# Side-chain replacements in a minibinder against Nup116p

The target was the nuclear pore targeting domain of Nup116p from Ascoidea rubescens DSM 1968: MKLLSVENFTVGRKGYGKIEFKVPVDLSVFSSYSEIAGNKIVFSKQACNVYPNEDEKPPVGEGFNVPARVTLENCFPVLSKEIITDPTHPIVKPHITKLHLMKNTKFESYDPVSGVWSFSIEHV

The starting design was a minibinder of 93 residues: GESKALSKEELLEAIEKNASKYPAEVLEFLRKTVEEPQEKAEELVKEGKKEAEEEGWYFSPQADEALKRILLNKRLFKAIKEEGYDEALEIFN

Predicted starting complex, target first:
Amino acid sequence: MKLLSVENFTVGRKGYGKIEFKVPVDLSVFSSYSEIAGNKIVFSKQACNVYPNEDEKPPVGEGFNVPARVTLENCFPVLSKEIITDPTHPIVKPHITKLHLMKNTKFESYDPVSGVWSFSIEHV
Amino acid sequence: GESKALSKEELLEAIEKNASKYPAEVLEFLRKTVEEPQEKAEELVKEGKKEAEEEGWYFSPQADEALKRILLNKRLFKAIKEEGYDEALEIFN
Repeated sequence: MKLLSVENFTVGRKGYGKIEFKVPVDLSVFSSYSEIAGNKIVFSKQACNVYPNEDEKPPVGEGFNVPARVTLENCFPVLSKEIITDPTHPIVKPHITKLHLMKNTKFESYDPVSGVWSFSIEHV
Repeated sequence: GESKALSKEELLEAIEKNASKYPAEVLEFLRKTVEEPQEKAEELVKEGKKEAEEEGWYFSPQADEALKRILLNKRLFKAIKEEGYDEALEIFN
């Protein structure tokens, strides 16, 4: 029986970000968008959480627990509880260093003008 | 768990490939069920997508087709069980 695999499957939420799966994903376990959007894949401010209910997370290599690229919007640095949107501010350099050091991610890019941060993960 | 969603064409192909193994009554039921227009499934996918988009969600273009196939397959398998033709589920394995 053929698996219904979707190549380049992307889920995004305007104003928050997107996740792009690097391998084909099997959607056959789902019957509606609501089982994905806001359920298995959740975007919140500066975060993408895949399988918020850990009991529902499949083994590595199955479902959405596969290599992906995550792009998050509005990931500006914060200094003294203020969001710093000036791309020339001295805090920007240490902020980028911090993004490079995020555990279990591979840094891909950060745009200090837009605050857009992209990184790769091998599994969720 | 390897339940996979076949296209309409793939489902019909599987039925004909196994035609010699099942009574004509069963085969005709399967063909009729697969060939029923998918208007309800298409409406459900469209409505679900519209609801998600109203909350700012978006998806790559192939997702609609995937969900339509999933709904067709689920409808078929449910119909097979309700009619008591459970042995015929092997056709789509």

The site had two adjoining parts. Along the target's T10 to K14 segment, binder G56, Y58 and S60 made backbone hydrogen bonds, as paired strands do, while binder W57 and F59 rested against nearby target residues. Next to this, the binder's third helix covered target F9, L27 and the stretch from S28 to Y33. All structures and effects on binding described here came from calculation, not experiment.

Trial 1. Replacing E with P at position 10, D with H at position 64 and L with F at position 71 left predicted binding about the same. Binder H64 kept a hydrogen bond to target Y33, and the larger F71 reached beyond target S31 to S32 and Y33. Position 10 had hardly been involved. The wider contact brought no net gain, so the starting design remained the current lead.

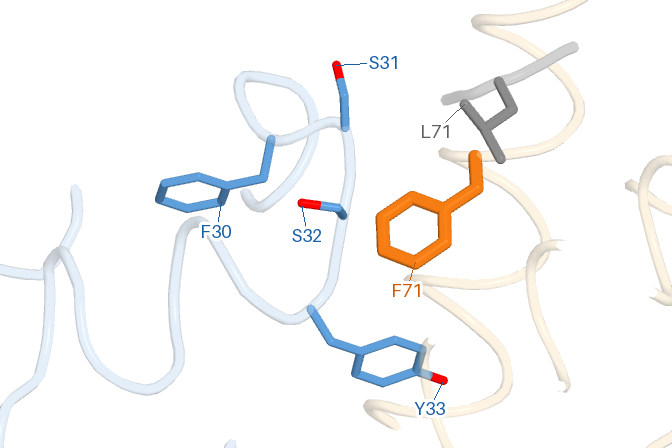
L to F at position 71 near target S31, S32 and Y33, with the old side chain gray, the new one orange and target residues blue. These views use one predicted model apiece and draw its polar contacts as dashes; the discussion ignores those that don't recur across predictions.

Trial 2. The modelled interaction was essentially unchanged by K to W at position 4, L to P at position 6 and L to S at position 71. Binder W4 lay against target L4 and S28 instead of M1, while P6 and S71 lost their hold on target M1 and S31, respectively. These contacts seemed exchangeable.

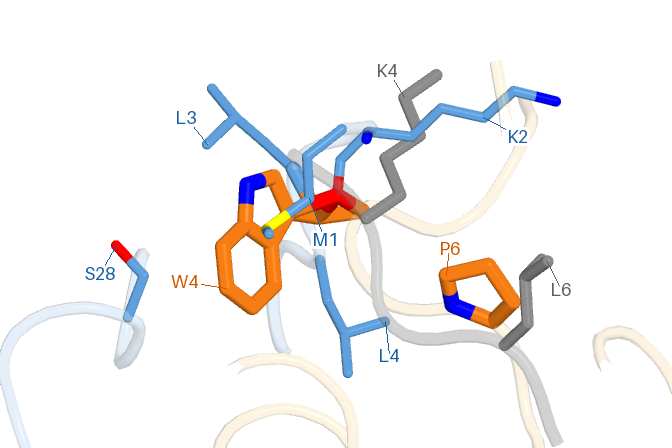
K to W at position 4 and L to P at position 6 near target M1, L4 and S28, with the old binder laid onto the new pose.

Trial 3. A single replacement, F to L at position 92, had no appreciable predicted effect. The ring, in the binder's fourth helix, had only grazed target M1, and the leucine made no lasting contact, so little was at stake.

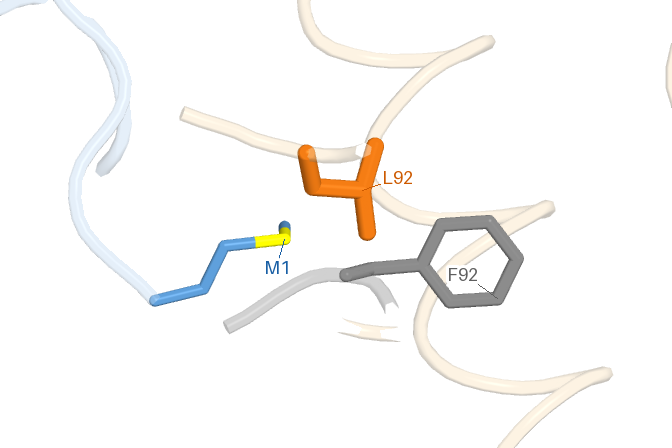
F to L at position 92, shown with target M1.

Trial 4. Together, E to L at position 55, F to R at position 59 and F to H at position 92 were predicted to impair binding severely. The binder could no longer be placed reliably. Its F59 had rested on target V11, Y33 and A37, and forcing a charge into that nonpolar patch was a plausible cause, though this replacement was not tested alone.

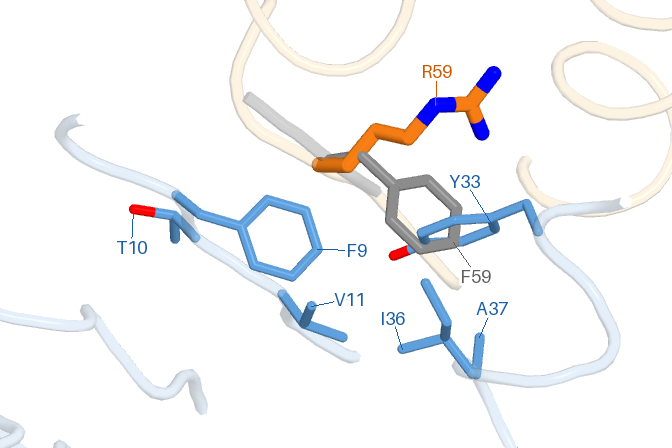
F to R at position 59, shown with target V11, Y33 and A37.

Trial 5. With A to F at position 5, E to I at position 10 and A to I at position 66, the design was predicted to bind about as well as before. Binder I66 added target V6 to its contacts with L4 and L27, but binder F5 only brushed target L4, and I10 found no steady partner. Extra hydrophobic bulk was evidently not enough.

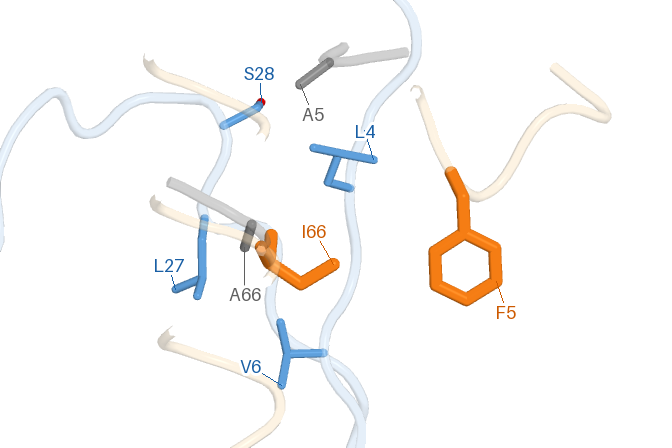
A to I at position 66 and A to F at position 5 near target L4, V6 and L27.

Trial 6. The predicted effect of G to D at position 56, W to F at position 57 and S to A at position 60 was strongly negative. No dependable pose emerged. Alanine lacked the hydroxyl that let binder S60 offer a side-chain hydrogen bond to the target T10 backbone. Losing glycine's flexibility beside target K14, or shrinking the ring at position 57, could also have disturbed the strand pairing.

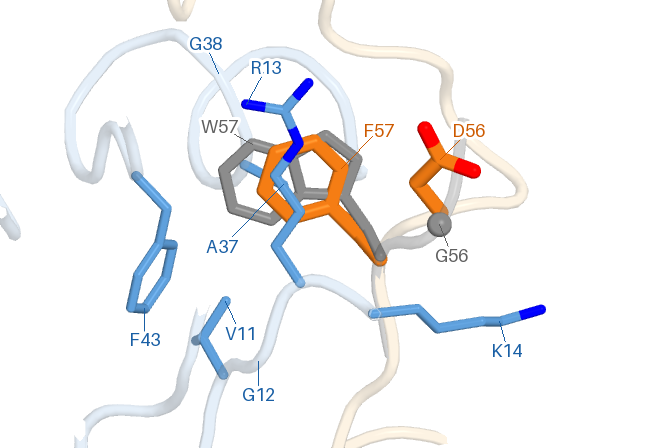
W to F at position 57 and G to D at position 56, shown with target R13, K14 and F43.

Trial 7. On its own, W to Y at position 57 was predicted to improve binding. The tyrosine gave up target V11 and V42 but stayed against R13, A37, G38 and F43, and it formed a hydrogen bond to the F43 backbone. Binder E55 also gained a salt bridge with target R13. These polar interactions may have outweighed the smaller ring's lost packing, and the variant became the current lead.

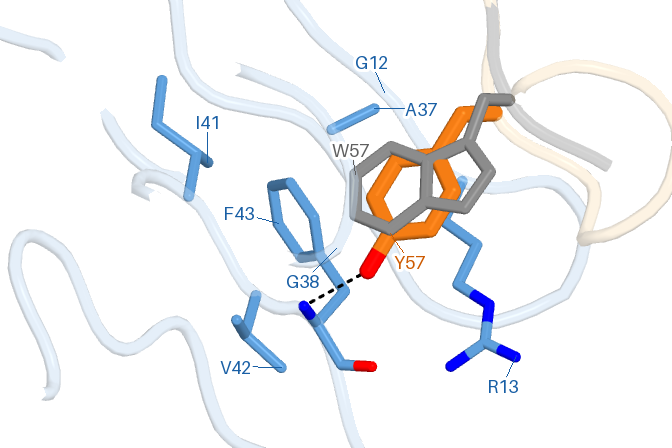
W to Y at position 57 among target R13, A37, G38 and F43.

Trial 8. The modelled interaction became much weaker with A to H at position 52, F to Y at position 59 and A to G at position 66. Binder H52 and Y59 both gained hydrogen bonds to the target backbone, although the E55 salt bridge disappeared and binder Q62 let go of target V6 and E7. Burying polar groups, or placing a flexible glycine in the third helix, may have cost more than the new bonds repaid.

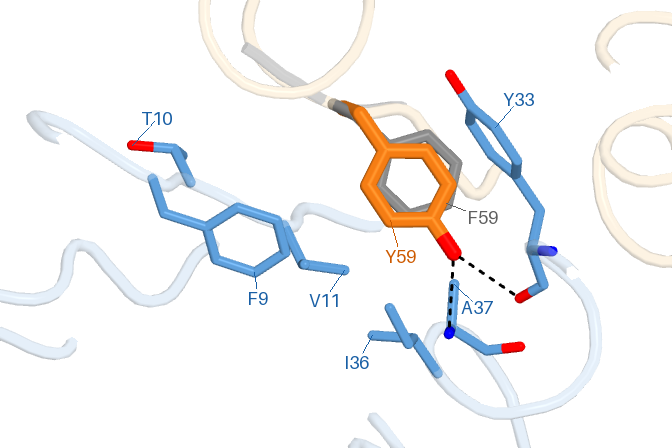
F to Y at position 59 among target F9, V11, Y33 and A37.

Trial 9. A design carrying F to M at position 59 and K to F at position 74 was predicted to bind worse. Methionine kept the ring's packing partners and added target I36, whereas binder F74 lost the lysine's hydrogen bond to the target S28 backbone. Either that loss or the exchange of a rigid ring for a flexible chain could have been responsible.

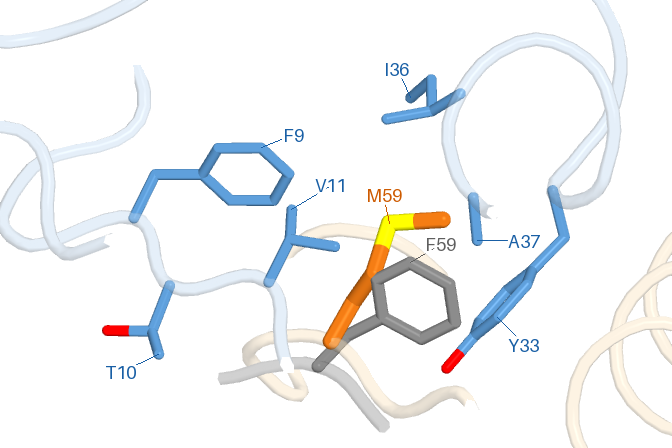
F to M at position 59 among target V11, Y33, I36 and A37.

Trial 10. Changing S to Q at position 60 had a negative predicted effect. The glutamine still bonded to target T10 and reached the backbone of E7 and F9, but nearby binder Q62 lost its contacts with target V6, E7 and N8. The longer side chain may have crowded a junction that suited a small serine.

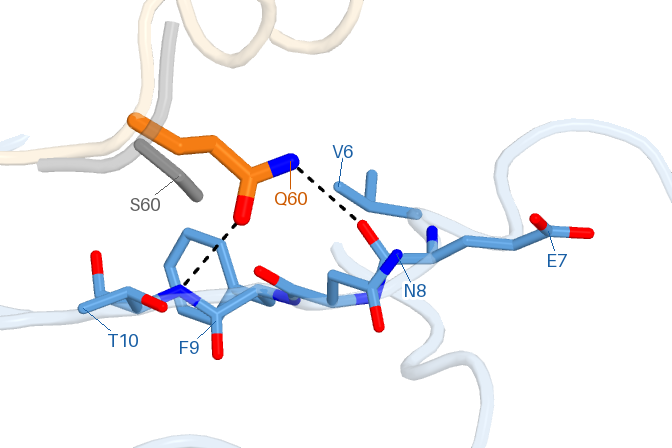
S to Q at position 60 beside target V6 through T10.

Trial 11. Predicted binding held steady after E to K at position 2. Both side chains leaned on target L3 from the binder's N-terminal loop, suggesting that the sign of the charge mattered little there.

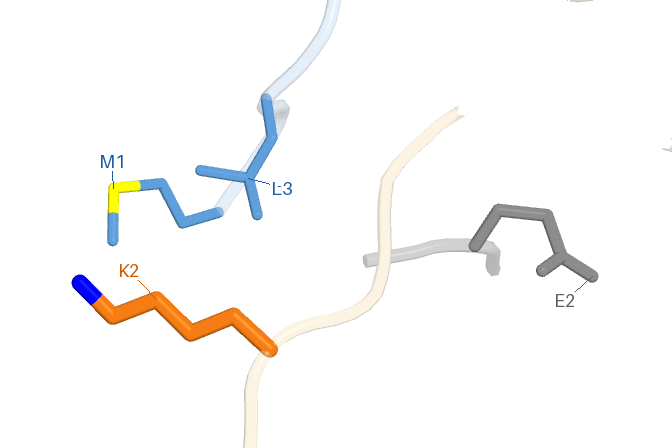
E to K at position 2 near target M1 and L3, with the old binder superimposed on the new pose.

Trial 12. Combining E to V at position 51, Y to W at position 57 and A to S at position 63 was predicted to impair binding. Tryptophan recovered target V11 and V42 but lost the hydrogen bond to F43, and binder E55 no longer bonded to target R13, reversing gains from trial 7. Binder S63 also placed a hydroxyl against the rings of target F9 and Y33, possibly a further penalty.

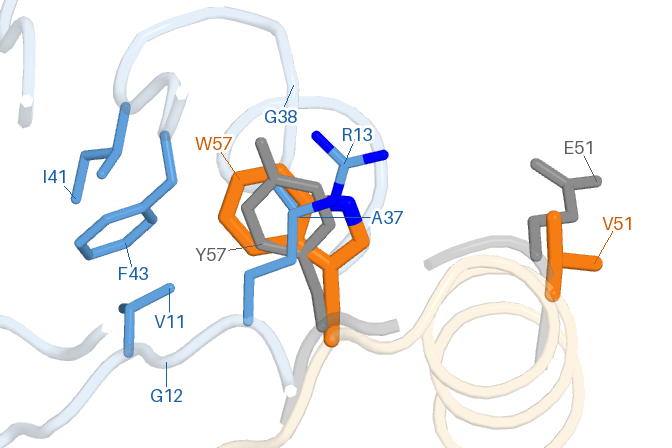
Y to W at position 57 and E to V at position 51, shown with target V11, R13 and F43.

Trial 13. The predicted effect was neutral for A to M at position 63 with L to Y at position 67. Binder M63 extended past target F9 and Y33 to L27 and I36, while binder Y67 kept target Y33 but lost L27. A gain on one helical turn may have offset a loss on the next.

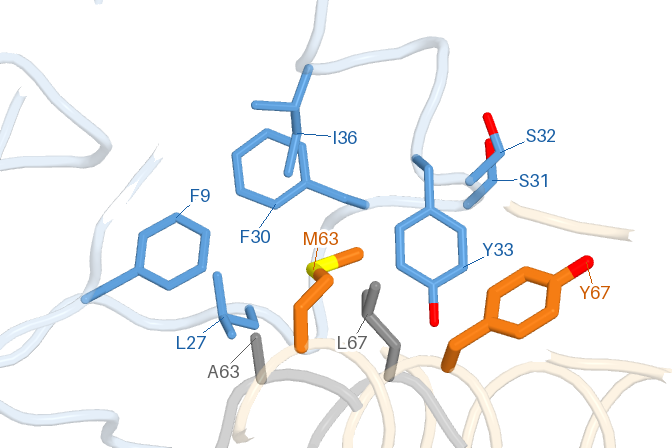
A to M at position 63 and L to Y at position 67 near target F9, L27, Y33 and I36.

Trial 14. After K to V at position 49, Y to G at position 57 and Y to E at position 58, the design was predicted to bind far worse. It had no trustworthy placement on the target. Both tyrosines of the binder's strand were gone, which probably removed packing around target R13 and F43 and loosened the strand itself. Binder K49, previously against target Y33, might also have mattered.

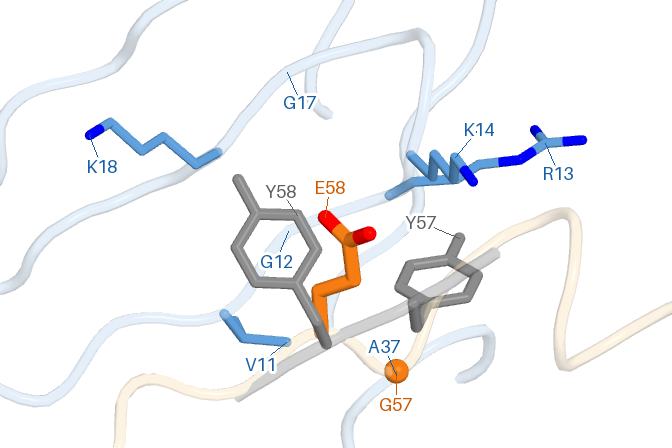
Y to E at position 58 and Y to G at position 57, shown with target G12, R13 and K14.

Trial 15. The modelled interaction weakened with S to N at position 60 and K to H at position 74. Asparagine retained the hydrogen bonds to target N8 and T10, yet binder Q62 again lost target V6, E7 and N8. Binder H74 also dropped the bond to target S28. The losses echoed trials 10 and 9, respectively, and their shares could not be separated.

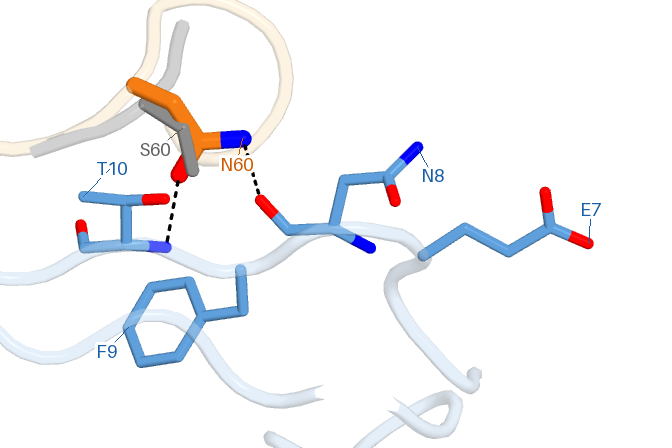
S to N at position 60 beside target E7 through T10.

Trial 16. For E to S at position 2 with D to I at position 64, the predicted effect was negative. Binder S2 only skimmed target L3. Binder I64 still touched target Y33 but made none of the aspartate's hydrogen bonds, and binder Q62 lost its contacts too. Given the tolerance seen at position 2, the missing polar partner for Y33 seemed the likelier cause.

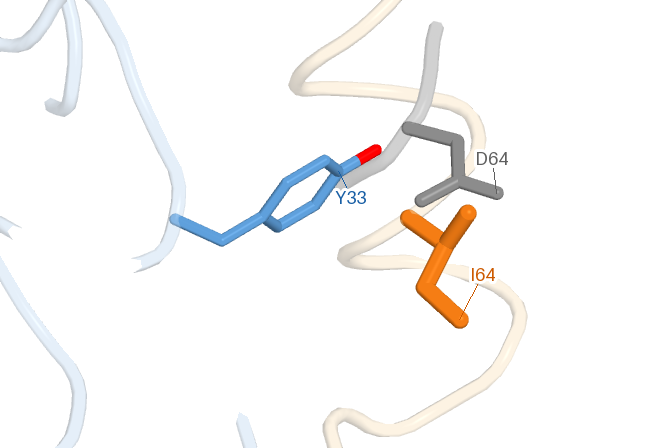
D to I at position 64 beside target Y33.

Trial 17. Pairing E to K at position 2 with P to A at position 37 made the modelled interaction stronger. Neither new residue touched the target steadily, so the contacts did not explain the result. Since K2 alone had been neutral, the gain pointed to binder A37 or to the combination, perhaps because alanine suited the second helix better than proline. Both replacements passed into the current lead.

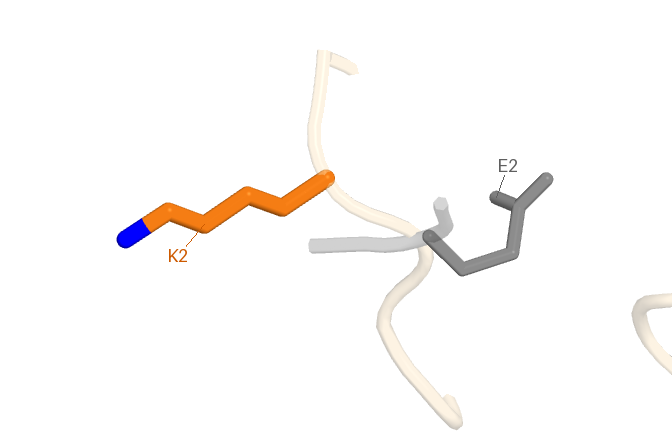
E to K at position 2, with the old binder laid onto the new pose and no target residue near enough to draw.

Trial 18. With Y to W at position 57, A to L at position 63 and I to V at position 70, the design was predicted to bind better. Binder L63 reached target L27 and I36 as well as F9 and Y33, while V70 traded target L27 for S31. Binder W57 regained target V11 but gave up the F43 hydrogen bond. Because tryptophan had earlier fared worse than tyrosine, fuller hydrophobic packing by the helix was a reasonable explanation, although no replacement was isolated. All three were kept.

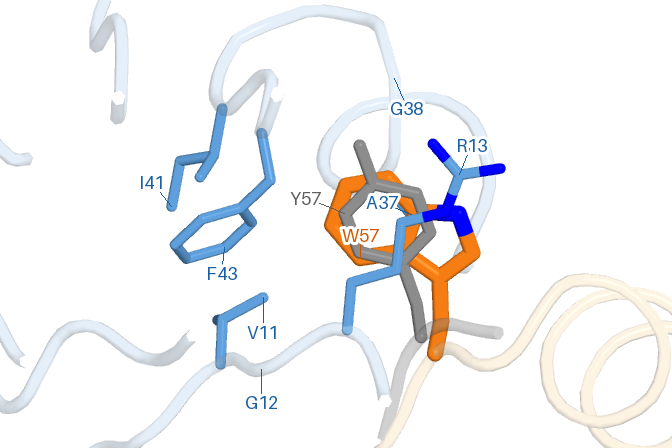
Y to W at position 57 among target V11, R13, A37 and F43.

The best design overall came from trial 18: GKSKALSKEELLEAIEKNASKYPAEVLEFLRKTVEEAQEKAEELVKEGKKEAEEEGWYFSPQLDEALKRVLLNKRLFKAIKEEGYDEALEIFN

It was predicted to bind far better than the starting design, with a confidently modelled interface. It carried K2, A37, L63 and V70, while position 57 had returned to tryptophan.

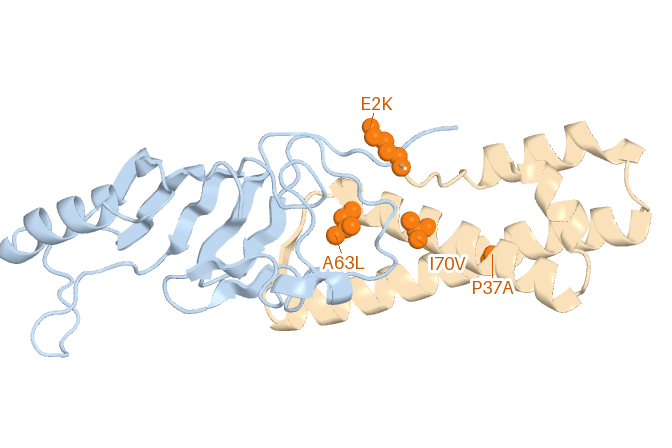
The final complex, with the target pale blue, the binder pale orange and side chains that differ from the start as orange spheres.

Overall, the predictions favored a binder that paired its backbone with target T10, G12 and K14 and supported that pairing with aromatic side chains. At binder position 57 this meant tyrosine or tryptophan, with tyrosine ahead in the only direct comparison, followed by tyrosine at 58 and phenylalanine at 59. Small residues, G56 and S60, flanked these rings. On the third helix, the favored arrangement had leucine at position 63 against target F9, L27, Y33 and I36, a hydrogen-bonding partner for Y33 at position 64, and aliphatic side chains at 67 and 70.

The predictions disfavored longer amides at position 60. They also went against designs that stripped the strand's rings, put a charged or polar group at 59, made 64 nonpolar or removed the lysine at 74, though each of these came with other replacements. Adding hydrophobic bulk near the binder's N-terminus brought no predicted benefit in the combinations tried, and extra hydrogen bonds did not guarantee one.